# Fitting a nanobody to the mixed hydrophobic and acidic surface of ClpS

A surface that mixes hydrophobic side chains with carboxylates poses a chemical problem: a binder must bury the former without leaving the latter stripped of water and unpaired. The bacterial ATP-dependent Clp protease adapter protein ClpS presents such a site. All structures and outcomes here come from prediction, and none from measurement.

Target sequence: MPAPHTDTTRQQDRLEQHTPPPKQYGVFLINDDYTPMDFVVGILQDIFRLPEERAVAVMLQVHHEGKGLCGIYQKDIAETKSHQVHSRAKQAGHPLLSTVEEV

Starting nanobody: EVQLVESGGGVVQPGGSLRLSCAASGFDFSILFMSWVRQAPGKGPEWVSSIWLKKGETMYADSVKGRFTISRDNSKNTLYLQMNSLRPEDTALYYCAKDFRRGGPFDRSSQGTLVTVSS

A model of the two together, with the target as the first chain:
Amino acid sequence: MPAPHTDTTRQQDRLEQHTPPPKQYGVFLINDDYTPMDFVVGILQDIFRLPEERAVAVMLQVHHEGKGLCGIYQKDIAETKSHQVHSRAKQAGHPLLSTVEEV
Amino acid sequence: EVQLVESGGGVVQPGGSLRLSCAASGFDFSILFMSWVRQAPGKGPEWVSSIWLKKGETMYADSVKGRFTISRDNSKNTLYLQMNSLRPEDTALYYCAKDFRRGGPFDRSSQGTLVTVSS
């Protein structure tokens, strides 16, 4: 049998192995014909911290495919970011929607 | 000072064509997008088309897809909208928008150009 600290390590390893990883959620933007594209890029940069080229690529995906993935987070963070999108869009008078979906 | 000057509007019959221009002056064209926006009488602003100035990729509202073409000439700081197969519902004041502001038509440094489609 290993030393006593080895037993403590094995017990912690078993607990970690039995703890399921946190569920992850994707935050998506949904296309519409009214929200300006620079507004969408700004949202992606400010809320989702994407660099400019990546933010434009996601905005184009939203336009071409109907929705685009902004990022993947644990549930509470994903919901907070979706709320921030809606709050900013409402303040600016835009109909931009976001959704939160388990991934 | 930023100035945008639209031109090329006029009266045209249904099925006709017009080409709008938007000349920009006094401004650094390092902005991401230029857009065409229109406003029909008694209605709010409607986004029509945008172009990503750096890469040239274009986008269109569903109502104009296949009929309108946005383009630009960076050497002349000019944005274009080729409008084909015009319909009475295309009647509106058309203007271009550029910018650092989030949200399109509130950057009103321009008068727009009127397009009237009628028999």
């Amino acid at each position: 049998m290993p030393a006593p600290h080895t037993d403590t390590t094995r017990q912690q390893d078993r607990l970690e192995q039995h703890t399921p990883p946190p569920k992850q959620y994707g935050v998506f933007l949904i296309n519409d014909d009214y929200t300006p594209m620079d507004f969408v890029v700004g949202i992606l940069q400010d809320i989702f911290r994407l660099p400019e080229e990546r933010a434009v690529a996601v905005m184009l995906q939203v336009h071409h495919e109907g929705k685009g993935l902004c990022g993947i987070y644990q549930k509470d963070i994903a919901e907070t970011k979706s709320h921030q999108v809606h709050s900013r869009a409402k303040q600016a008078g835009h109909p931009l929607l976001s959704t939160v979906e388990e991934v | 000072e930023v100035q945008l000057v639209e031109s090329g509007g006029g009266v045209v019959q249904p099925g006709g064509s017009l080409r709008l221009s938007c000349a920009a002056s006094g401004f650094d064209f390092s902005i991401l997008f230029m857009s065409w926006v229109r406003q029909a009488p008694g209605k709010g602003p409607e986004w029509v088309s945008s172009i990503w100035l750096k890469k040239g990729e274009t986008m269109y509202a569903d109502s104009v897809k296949g009929r309108f073409t946005i383009s630009r000439d960076n050497s002349k700081n000019t944005l274009y909208l080729q409008m084909n197969s015009l319909r009475p519902e295309d009647t509106a004041l058309y203007y271009c928008a550029k910018d650092f502001r989030r949200g399109g038509p509130f950057d009103r440094s321009s008068q727009g150009t009127l397009v009237t489609v009628s028999s």

Numbering is sequential along each chain and follows no antibody scheme. The target's helices carry Met37, Val41, Val56, Met59 and Leu60 alongside Asp38, Glu52 and Glu53, and a loop runs from Asn31 to Pro36. Each trial mutates the incumbent, the best binder so far, which is carried forward unchanged unless computed binding goes up.

## 1. p.Ile31Thr + p.Trp52Tyr + p.Lys55Gly + p.Asp107Pro

Binder Trp52 lies against target Glu53 and Val56, and Lys55 forms a salt bridge with that glutamate. Ile31 and Asp107 have no lasting contacts. Computed binding goes down sharply, and no reliable pose emerges. Losing the salt bridge may matter, but the four effects cannot be separated.

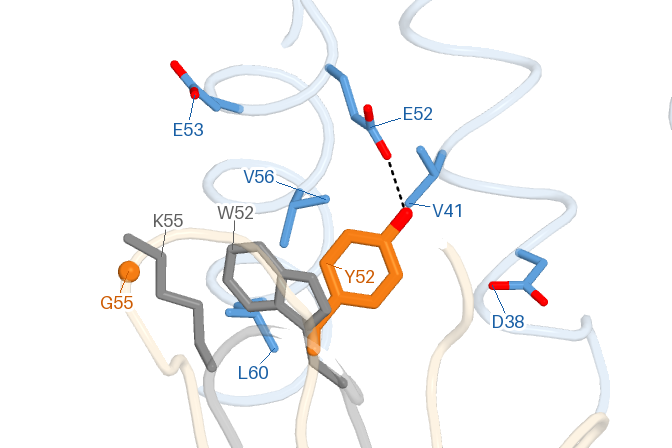
Mutations p.Trp52Tyr + p.Lys55Gly near target Glu52, Glu53 and Val56, with old side chains gray, new ones orange and target residues blue. Each close-up shows one of several predicted models, with close polar atoms joined by dashes; a bond that most other predictions lack is treated as absent in the text.

## 2. p.Trp52Tyr + p.Arg102Lys

Binder Trp52 covers target Glu53 and Val56, whereas Arg102 has no regular partner. Computed binding goes up, and this variant becomes the incumbent. Tyr52 stays against target Val56 and hydrogen-bonds to Glu52, while Lys102 meets target Asp33 through a salt bridge and a backbone hydrogen bond. Both give an acidic group a partner, so either could explain the gain.

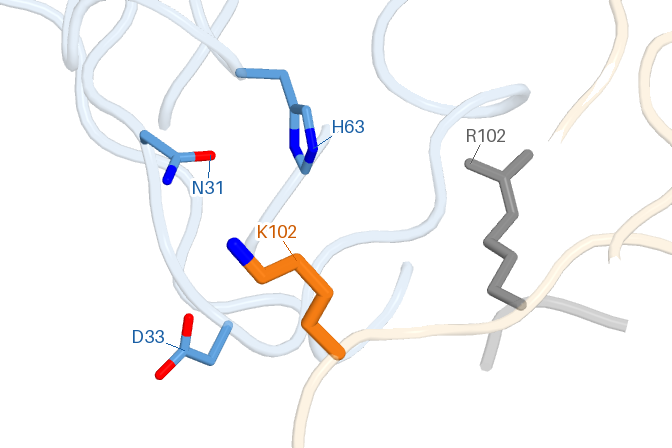
Mutation p.Arg102Lys near target Asn31 and Asp33, with the old binder overlaid on the new pose.

## 3. p.Asp28Thr + p.Glu57Asp + p.Phe100Val

Binder Asp28 makes no persistent contact, while Glu57 and Phe100 only graze target Leu60 and Met37, respectively. Computed binding goes up greatly, and all three mutations are kept.

Asp57 now rests on target Leu60, but Thr28 and Val100 engage no more than their predecessors. Elsewhere, binder Arg101 gains hydrogen bonds to target Asn31 and the Thr35 backbone, Gly104 pairs backbones with target Asp33, and Trp47 leaves target His63. The smaller valine may let its loop settle against the target, although it is not tested alone.

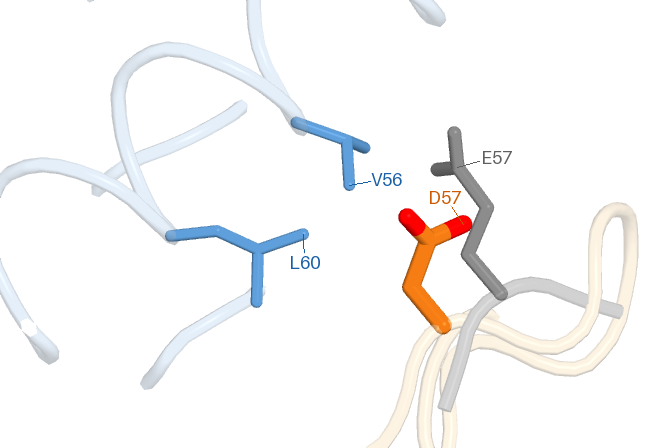
Mutation p.Glu57Asp beside target Val56 and Leu60.

## 4. p.Tyr52Phe + p.Met59His + p.Arg101Tyr + p.Gly103Ile

Binder Tyr52 hydrogen-bonds to target Glu52, binder Met59 covers target Met37, Leu60 and His63, and Arg101 and Gly103 hydrogen-bond to the target loop. Computed binding goes down steeply, leaving the pose uncertain. Removing hydrogen-bond donors and crowding a glycine position are both plausible causes.

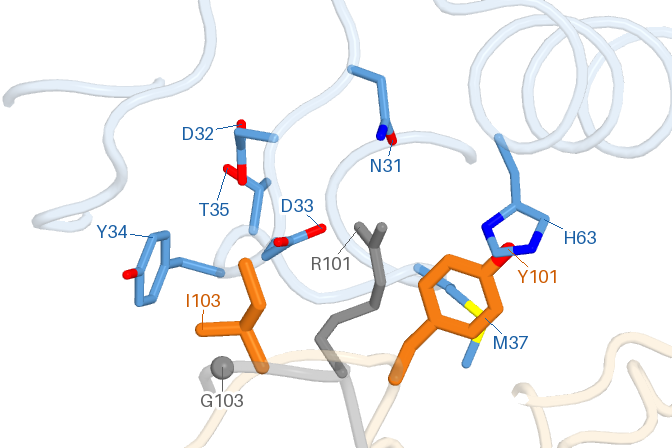
Mutations p.Arg101Tyr + p.Gly103Ile, overlaid on the earlier pose, near target Asn31 to Thr35.

## 5. p.Tyr52Trp + p.Lys102Arg

Binder Tyr52 contacts target Glu52 and Val56, and Lys102 leans on target Asp33. With both starting residues restored, computed binding goes down by a wide margin. Yet Trp52 retains the hydrogen bond to target Glu52 and adds contact with Glu53, while Arg102 forms a salt bridge with target Asp33. These contacts do not explain the loss.

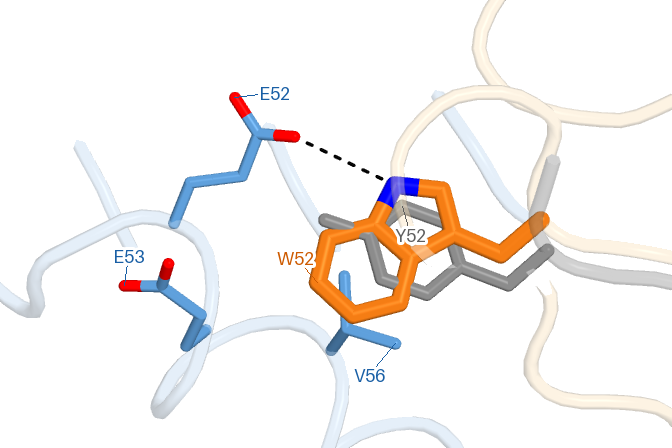
Mutation p.Tyr52Trp beside target Glu52, Glu53 and Val56.

## 6. p.Ser50Asp + p.Tyr52Asp

Binder Ser50 touches target Met37, and Tyr52 spans target Glu52 and Val56. Computed binding goes down heavily, with no dependable pose. The new carboxylates probably suffer from burial against hydrophobic groups and repulsion by the target's glutamates.

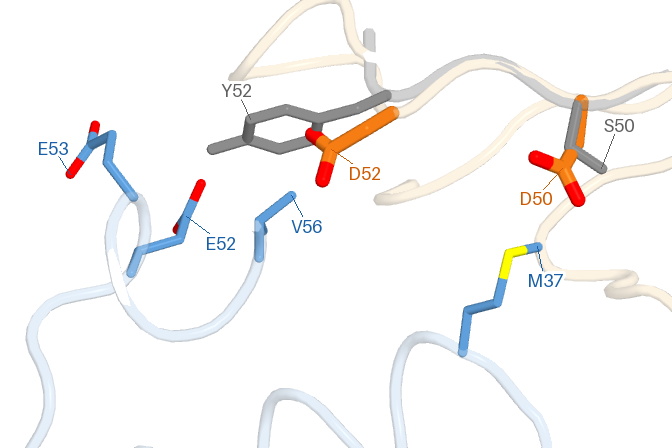
Mutations p.Ser50Asp + p.Tyr52Asp, overlaid on the earlier pose, near target Met37, Glu52 and Val56.

## 7. p.Ser50Met + p.Tyr52Trp + p.Asp57Gly

Binder Ser50 meets target Met37, Tyr52 bonds to target Glu52, and Asp57 rests on target Leu60. Here computed binding goes down. Met50 keeps its partner, but Trp52 lies on target Glu53 and Val56 without the hydrogen bond, and Gly57 loses contact.

Binder Arg101 gains a bond to target His63, while binder Lys54, Met59 and Gly104 lose interactions with target Glu52, Met37 and Asp33, respectively. The cost therefore seems spread across the interface.

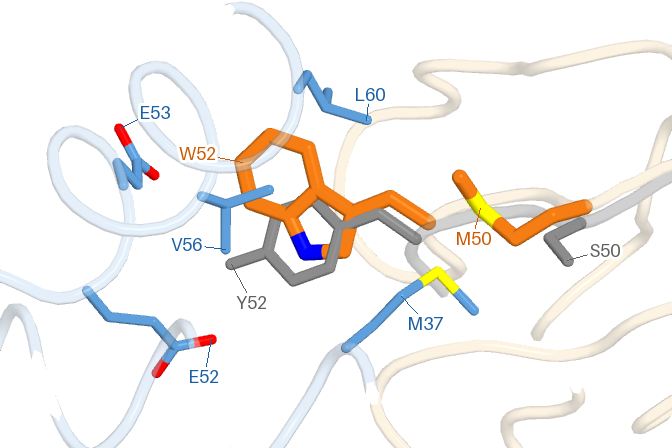
Mutations p.Ser50Met + p.Tyr52Trp near target Met37, Glu53 and Val56.

## 8. p.Leu32Tyr + p.Met59Val + p.Asp99Glu

Binder Leu32 touches target Asp38 and Val41, and binder Met59 covers target Met37, Leu60 and His63. Asp99 hydrogen-bonds to the target backbone at Met37 and Asp38, despite the latter's like charge. Computed binding goes down markedly, and the binder cannot be placed reliably. Glutamate may be too long for those backbone bonds, though altered packing at the other positions could also contribute.

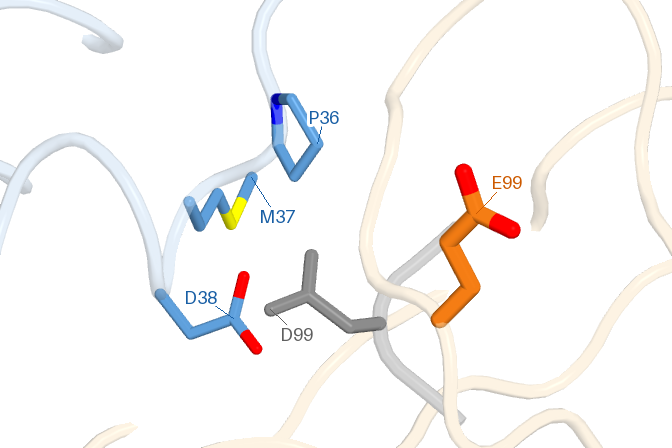
Mutation p.Asp99Glu beside target Pro36, Met37 and Asp38.

## 9. p.Phe33Met + p.Lys55Tyr + p.Asp99Tyr + p.Gly103Ile

Binder Phe33 sits among target Met37, Asp38, Val41, Val56 and Met59. Lys55 touches target Glu53, while Asp99 and Gly103 bond to the target backbone. Computed binding goes far down, without a credible pose. The variant probably loses aromatic packing while forcing bulk into tight polar sites.

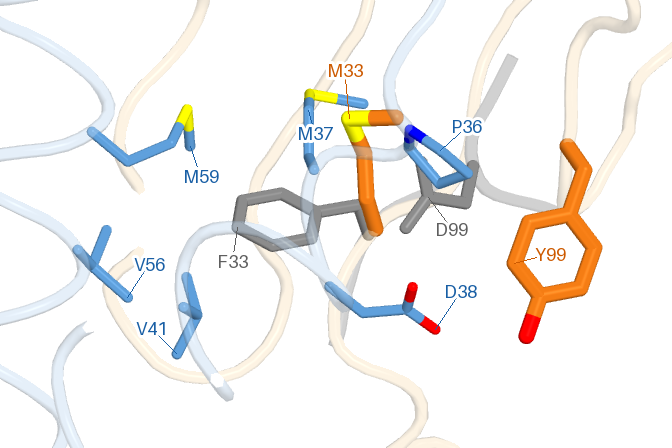
Mutations p.Phe33Met + p.Asp99Tyr, overlaid on the earlier pose, near target Met37, Asp38 and Val41.

## 10. p.Leu32Tyr + p.Ser50Leu + p.Gly104Lys

Binder Leu32 contacts target Asp38 and Val41, Ser50 touches target Met37, and Gly104 pairs backbones with target Asp33. Computed binding goes down severely, and the pose is unresolved. Every replacement is larger, so crowding is a reasonable guess.

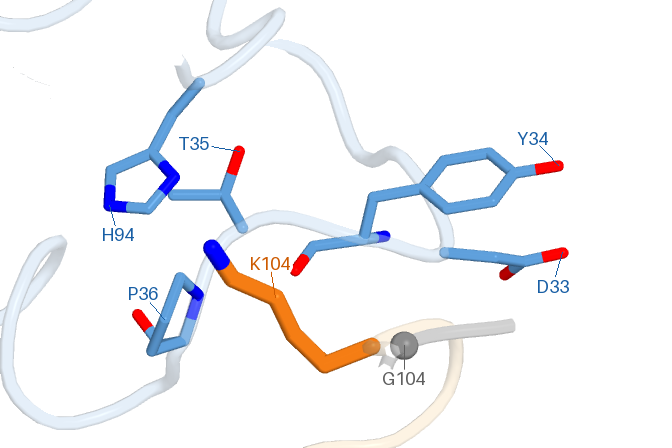
Mutation p.Gly104Lys, overlaid on the earlier pose, near target Asp33 to Pro36.

## 11. p.Tyr52Arg + p.Thr58His + p.Asp99Arg + p.Arg101Asn

Binder Tyr52 bonds to target Glu52, Asp99 to the target backbone and Arg101 to the target loop, while Thr58 brushes target His64. Computed binding goes down sharply, with no trustworthy pose. Extra positive charge apparently cannot replace well-placed hydrogen bonds, even on an acidic surface.

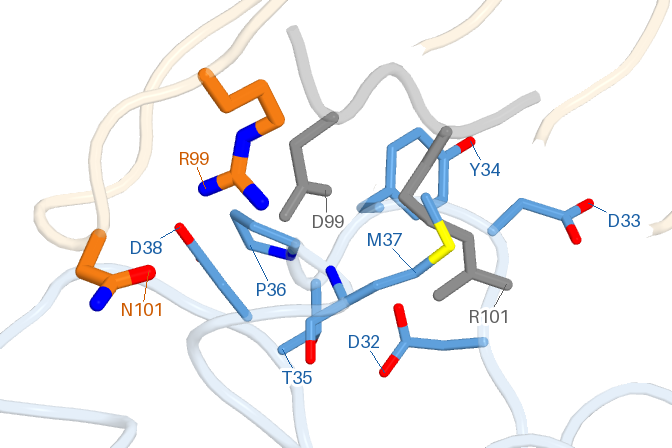
Mutations p.Asp99Arg + p.Arg101Asn, overlaid on the earlier pose, near target Asp32 to Asp38.

## 12. p.Ser50Asn + p.Asp99Tyr + p.Gly104Ile

Binder Ser50 and Asp99 both contact target Met37, and Gly104 bonds to the backbone of target Asp33. Computed binding goes down greatly, and no clear arrangement is predicted. Loss of the Asp99 carboxylate is a plausible cause, though it is not isolated.

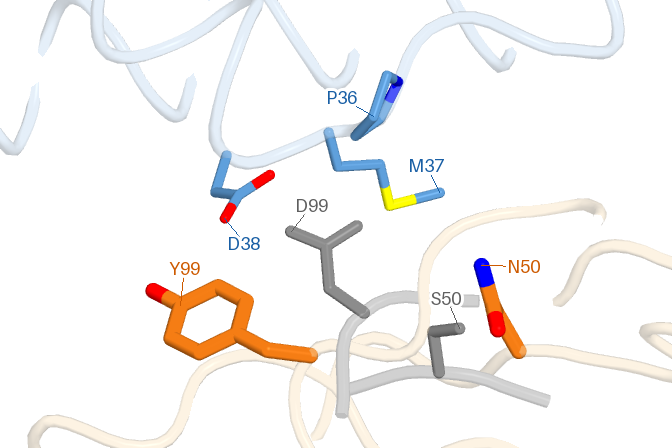
Mutations p.Ser50Asn + p.Asp99Tyr near target Pro36, Met37 and Asp38.

## 13. p.Tyr52Arg + p.Asp57Glu + p.Arg101Pro + p.Lys102Gly

Binder Tyr52 contacts target Glu52 and Val56, Asp57 meets target Leu60, and Arg101 and Lys102 lie along the target loop. Computed binding goes down steeply, and the placement is doubtful. Proline and glycine remove both loop-facing side chains and may also reshape the binder's backbone.

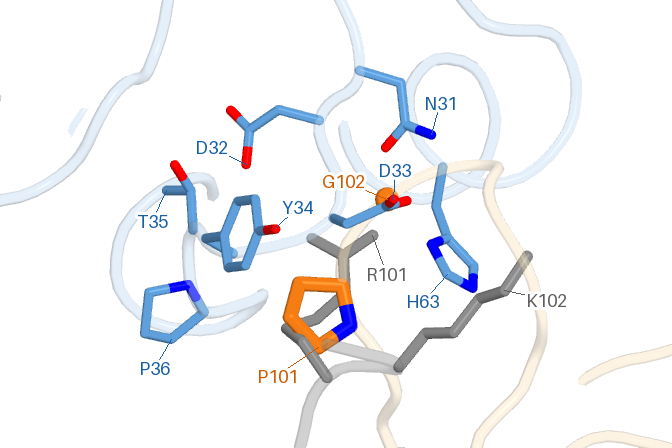
Mutations p.Arg101Pro + p.Lys102Gly near target Asn31 to Pro36.

## 14. p.Phe33Asp + p.Ser50Trp + p.Asp99Gly + p.Gly103Thr

Binder Phe33, Ser50 and Asp99 surround target Met37, while Gly103 pairs backbones with target Asp33. Computed binding goes down drastically, leaving no pose to interpret. A charge in the hydrophobic patch is probably costly, as may be any of the accompanying changes in size.

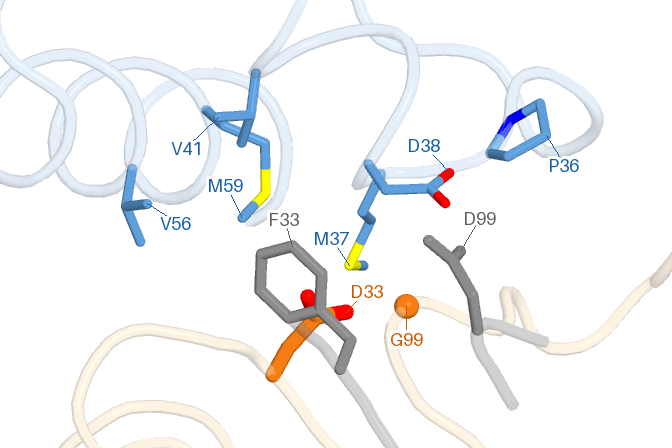
Mutations p.Phe33Asp + p.Asp99Gly near target Met37, Asp38, Val41 and Val56.

## 15. p.Lys102Arg + p.Gly103Pro

Binder Lys102 rests on target Asp33, and Gly103 bonds to its backbone. Computed binding goes down a long way. Neither new residue holds a contact, and binder Asp99 loses its backbone bonds to target Met37 and Asp38, although Trp47 regains target His63. Proline, which lacks an amide hydrogen and restricts backbone angles, probably distorts the binder loop.

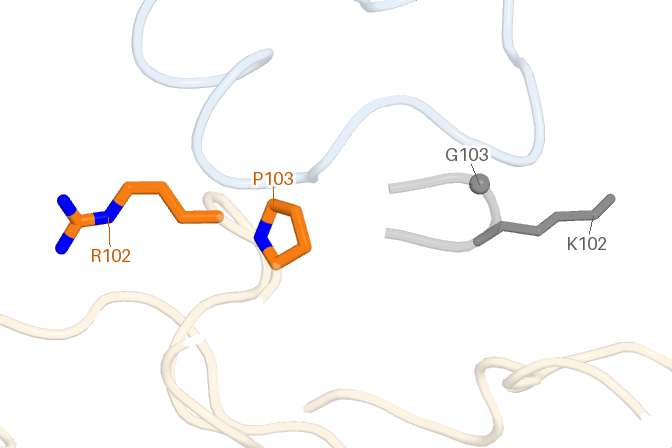
Mutations p.Lys102Arg + p.Gly103Pro, with the old binder overlaid on the new pose and no target residue near enough to draw.

## 16. p.Lys55Gly + p.Asp57Glu + p.Lys102Arg + p.Asp107Pro

Binder Lys55, Asp57 and Lys102 touch target Glu53, Leu60 and Asp33, respectively, while Asp107 has no stable partner. Computed binding goes up, and all four mutations enter the incumbent.

Glu57 keeps target Leu60, and Arg102 adds a salt bridge to target Asp33, although Gly104 loses its bond there. Gly55 and Pro107 make no lasting contact. The salt bridge may help, but it also appears in trial 5, so effects of glycine or proline on the backbone may matter too.

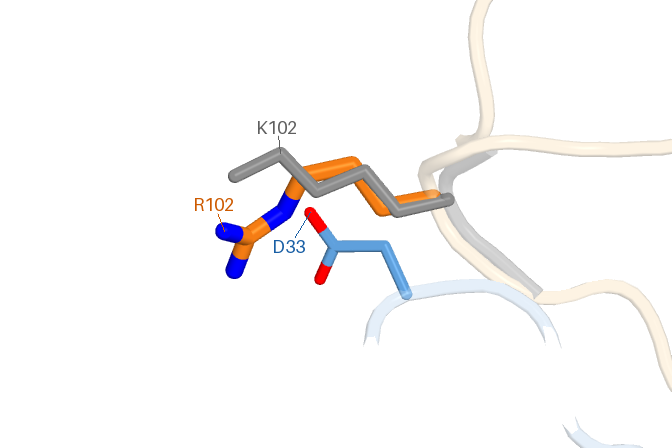
Mutation p.Lys102Arg beside target Asp33.

## 17. p.Lys54Asn + p.Thr58Lys

Binder Lys54 and Thr58 only skim target Glu52 and His64, respectively. Computed binding goes down strongly, and the pose moves. Neither new residue engages. Binder Tyr52 picks up target Met37, Leu60 and His63, while Leu32 and Phe33 leave target Asp38, and Phe33 also leaves target Val41. These peripheral positions may help to orient the binder.

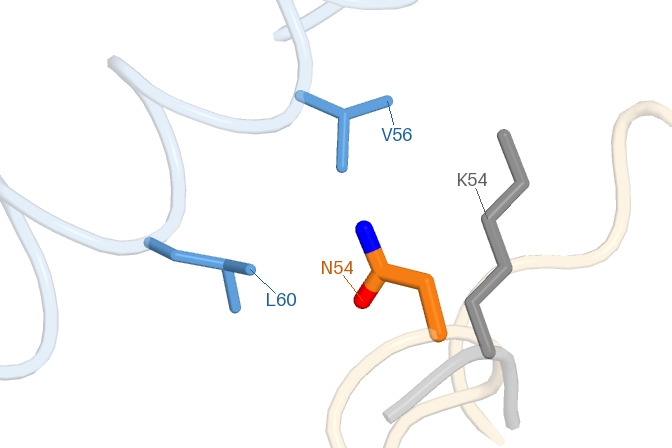
Mutation p.Lys54Asn near target Val56 and Leu60, with the old binder overlaid on the new pose.

## 18. p.Asp99Leu + p.Gly104Glu

Binder Asp99 bonds to the backbone of target Met37 and Asp38, and Gly104 grazes target Asp33 and Tyr34. Computed binding goes down sharply. Leu99 merely touches target Asp38, and Glu104 finds no partner. Binder Arg101 loses its bonds to target Asn31 and Asp32, and Leu32 leaves target Asp38, though Trp47 gains target Met37. Leucine's side chain cannot accept hydrogen bonds and glutamate may be repelled by the acidic loop, so either could be responsible.

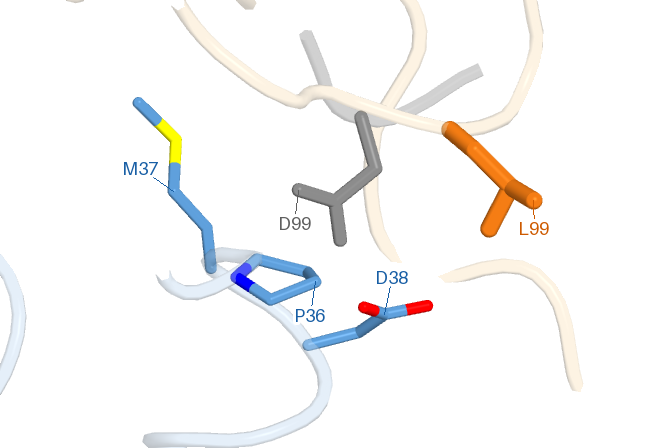
Mutation p.Asp99Leu beside target Pro36, Met37 and Asp38.

## 19. p.Tyr52Lys + p.Arg102His

Binder Tyr52 engages target Glu52 and Val56, and Arg102 forms a salt bridge with target Asp33. Computed binding goes far down, with no convincing pose. Lysine lacks a ring for packing, and the shorter, mostly neutral histidine probably cannot maintain the salt bridge.

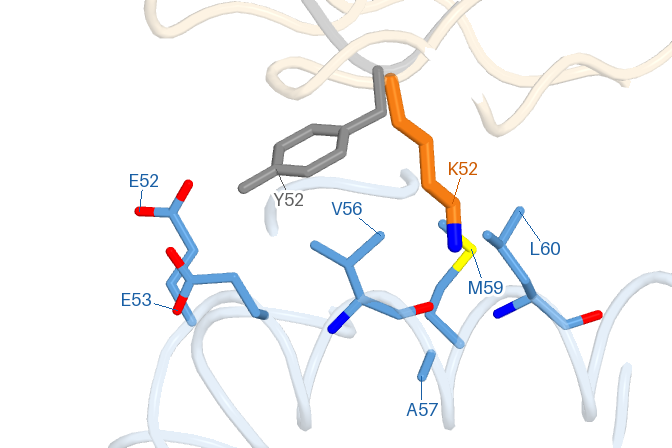
Mutation p.Tyr52Lys, overlaid on the earlier pose, near target Glu52, Glu53 and Val56.

## What the predictions favor

The best design is the incumbent from trial 16: EVQLVESGGGVVQPGGSLRLSCAASGFTFSILFMSWVRQAPGKGPEWVSSIYLKGGETMYADSVKGRFTISRDNSKNTLYLQMNSLRPEDTALYYCAKDVRRGGPFPRSSQGTLVTVSS

It differs from the start by p.Asp28Thr + p.Trp52Tyr + p.Lys55Gly + p.Phe100Val + p.Asp107Pro. Its computed binding is far higher, and its interface is confidently predicted. Three of these mutations also occur in trial 1, which suggests that the loss there reflects p.Ile31Thr or the different sequence background.

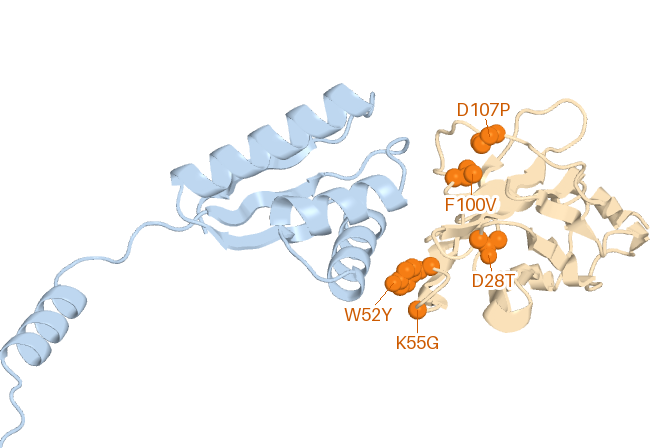
The whole final complex, with the target pale blue, the binder pale orange and side chains that differ from the start as orange spheres.

Against the target's helices, the predictions favor hydrophobic binder residues: Phe33 among target Met37, Val41 and Val56, flanked by binder Leu32 and Met59, with a small Ser50 alongside. Binder Tyr52 combines a ring for target Val56 with a hydroxyl for target Glu52. Position 57 reaches target Leu60 as either aspartate or glutamate.

Along the target loop and the adjoining helix, they favor precise polar contacts. Binder Asp99 bonds to the backbone of target Met37 and Asp38, while binder Lys98 pairs with the Asp38 carboxylate. Arg101 supplies hydrogen bonds to target Asn31, Asp32 and Thr35. A long cation at position 102 and glycine at 103 meet target Asp33 through charge and backbone, respectively.

The predictions disfavor new acids against the hydrophobic patch, larger residues at binder positions 103 and 104, and replacement of binder Tyr52, Asp99 or Arg101. Because every trial combines mutations, these preferences for single positions remain inferences.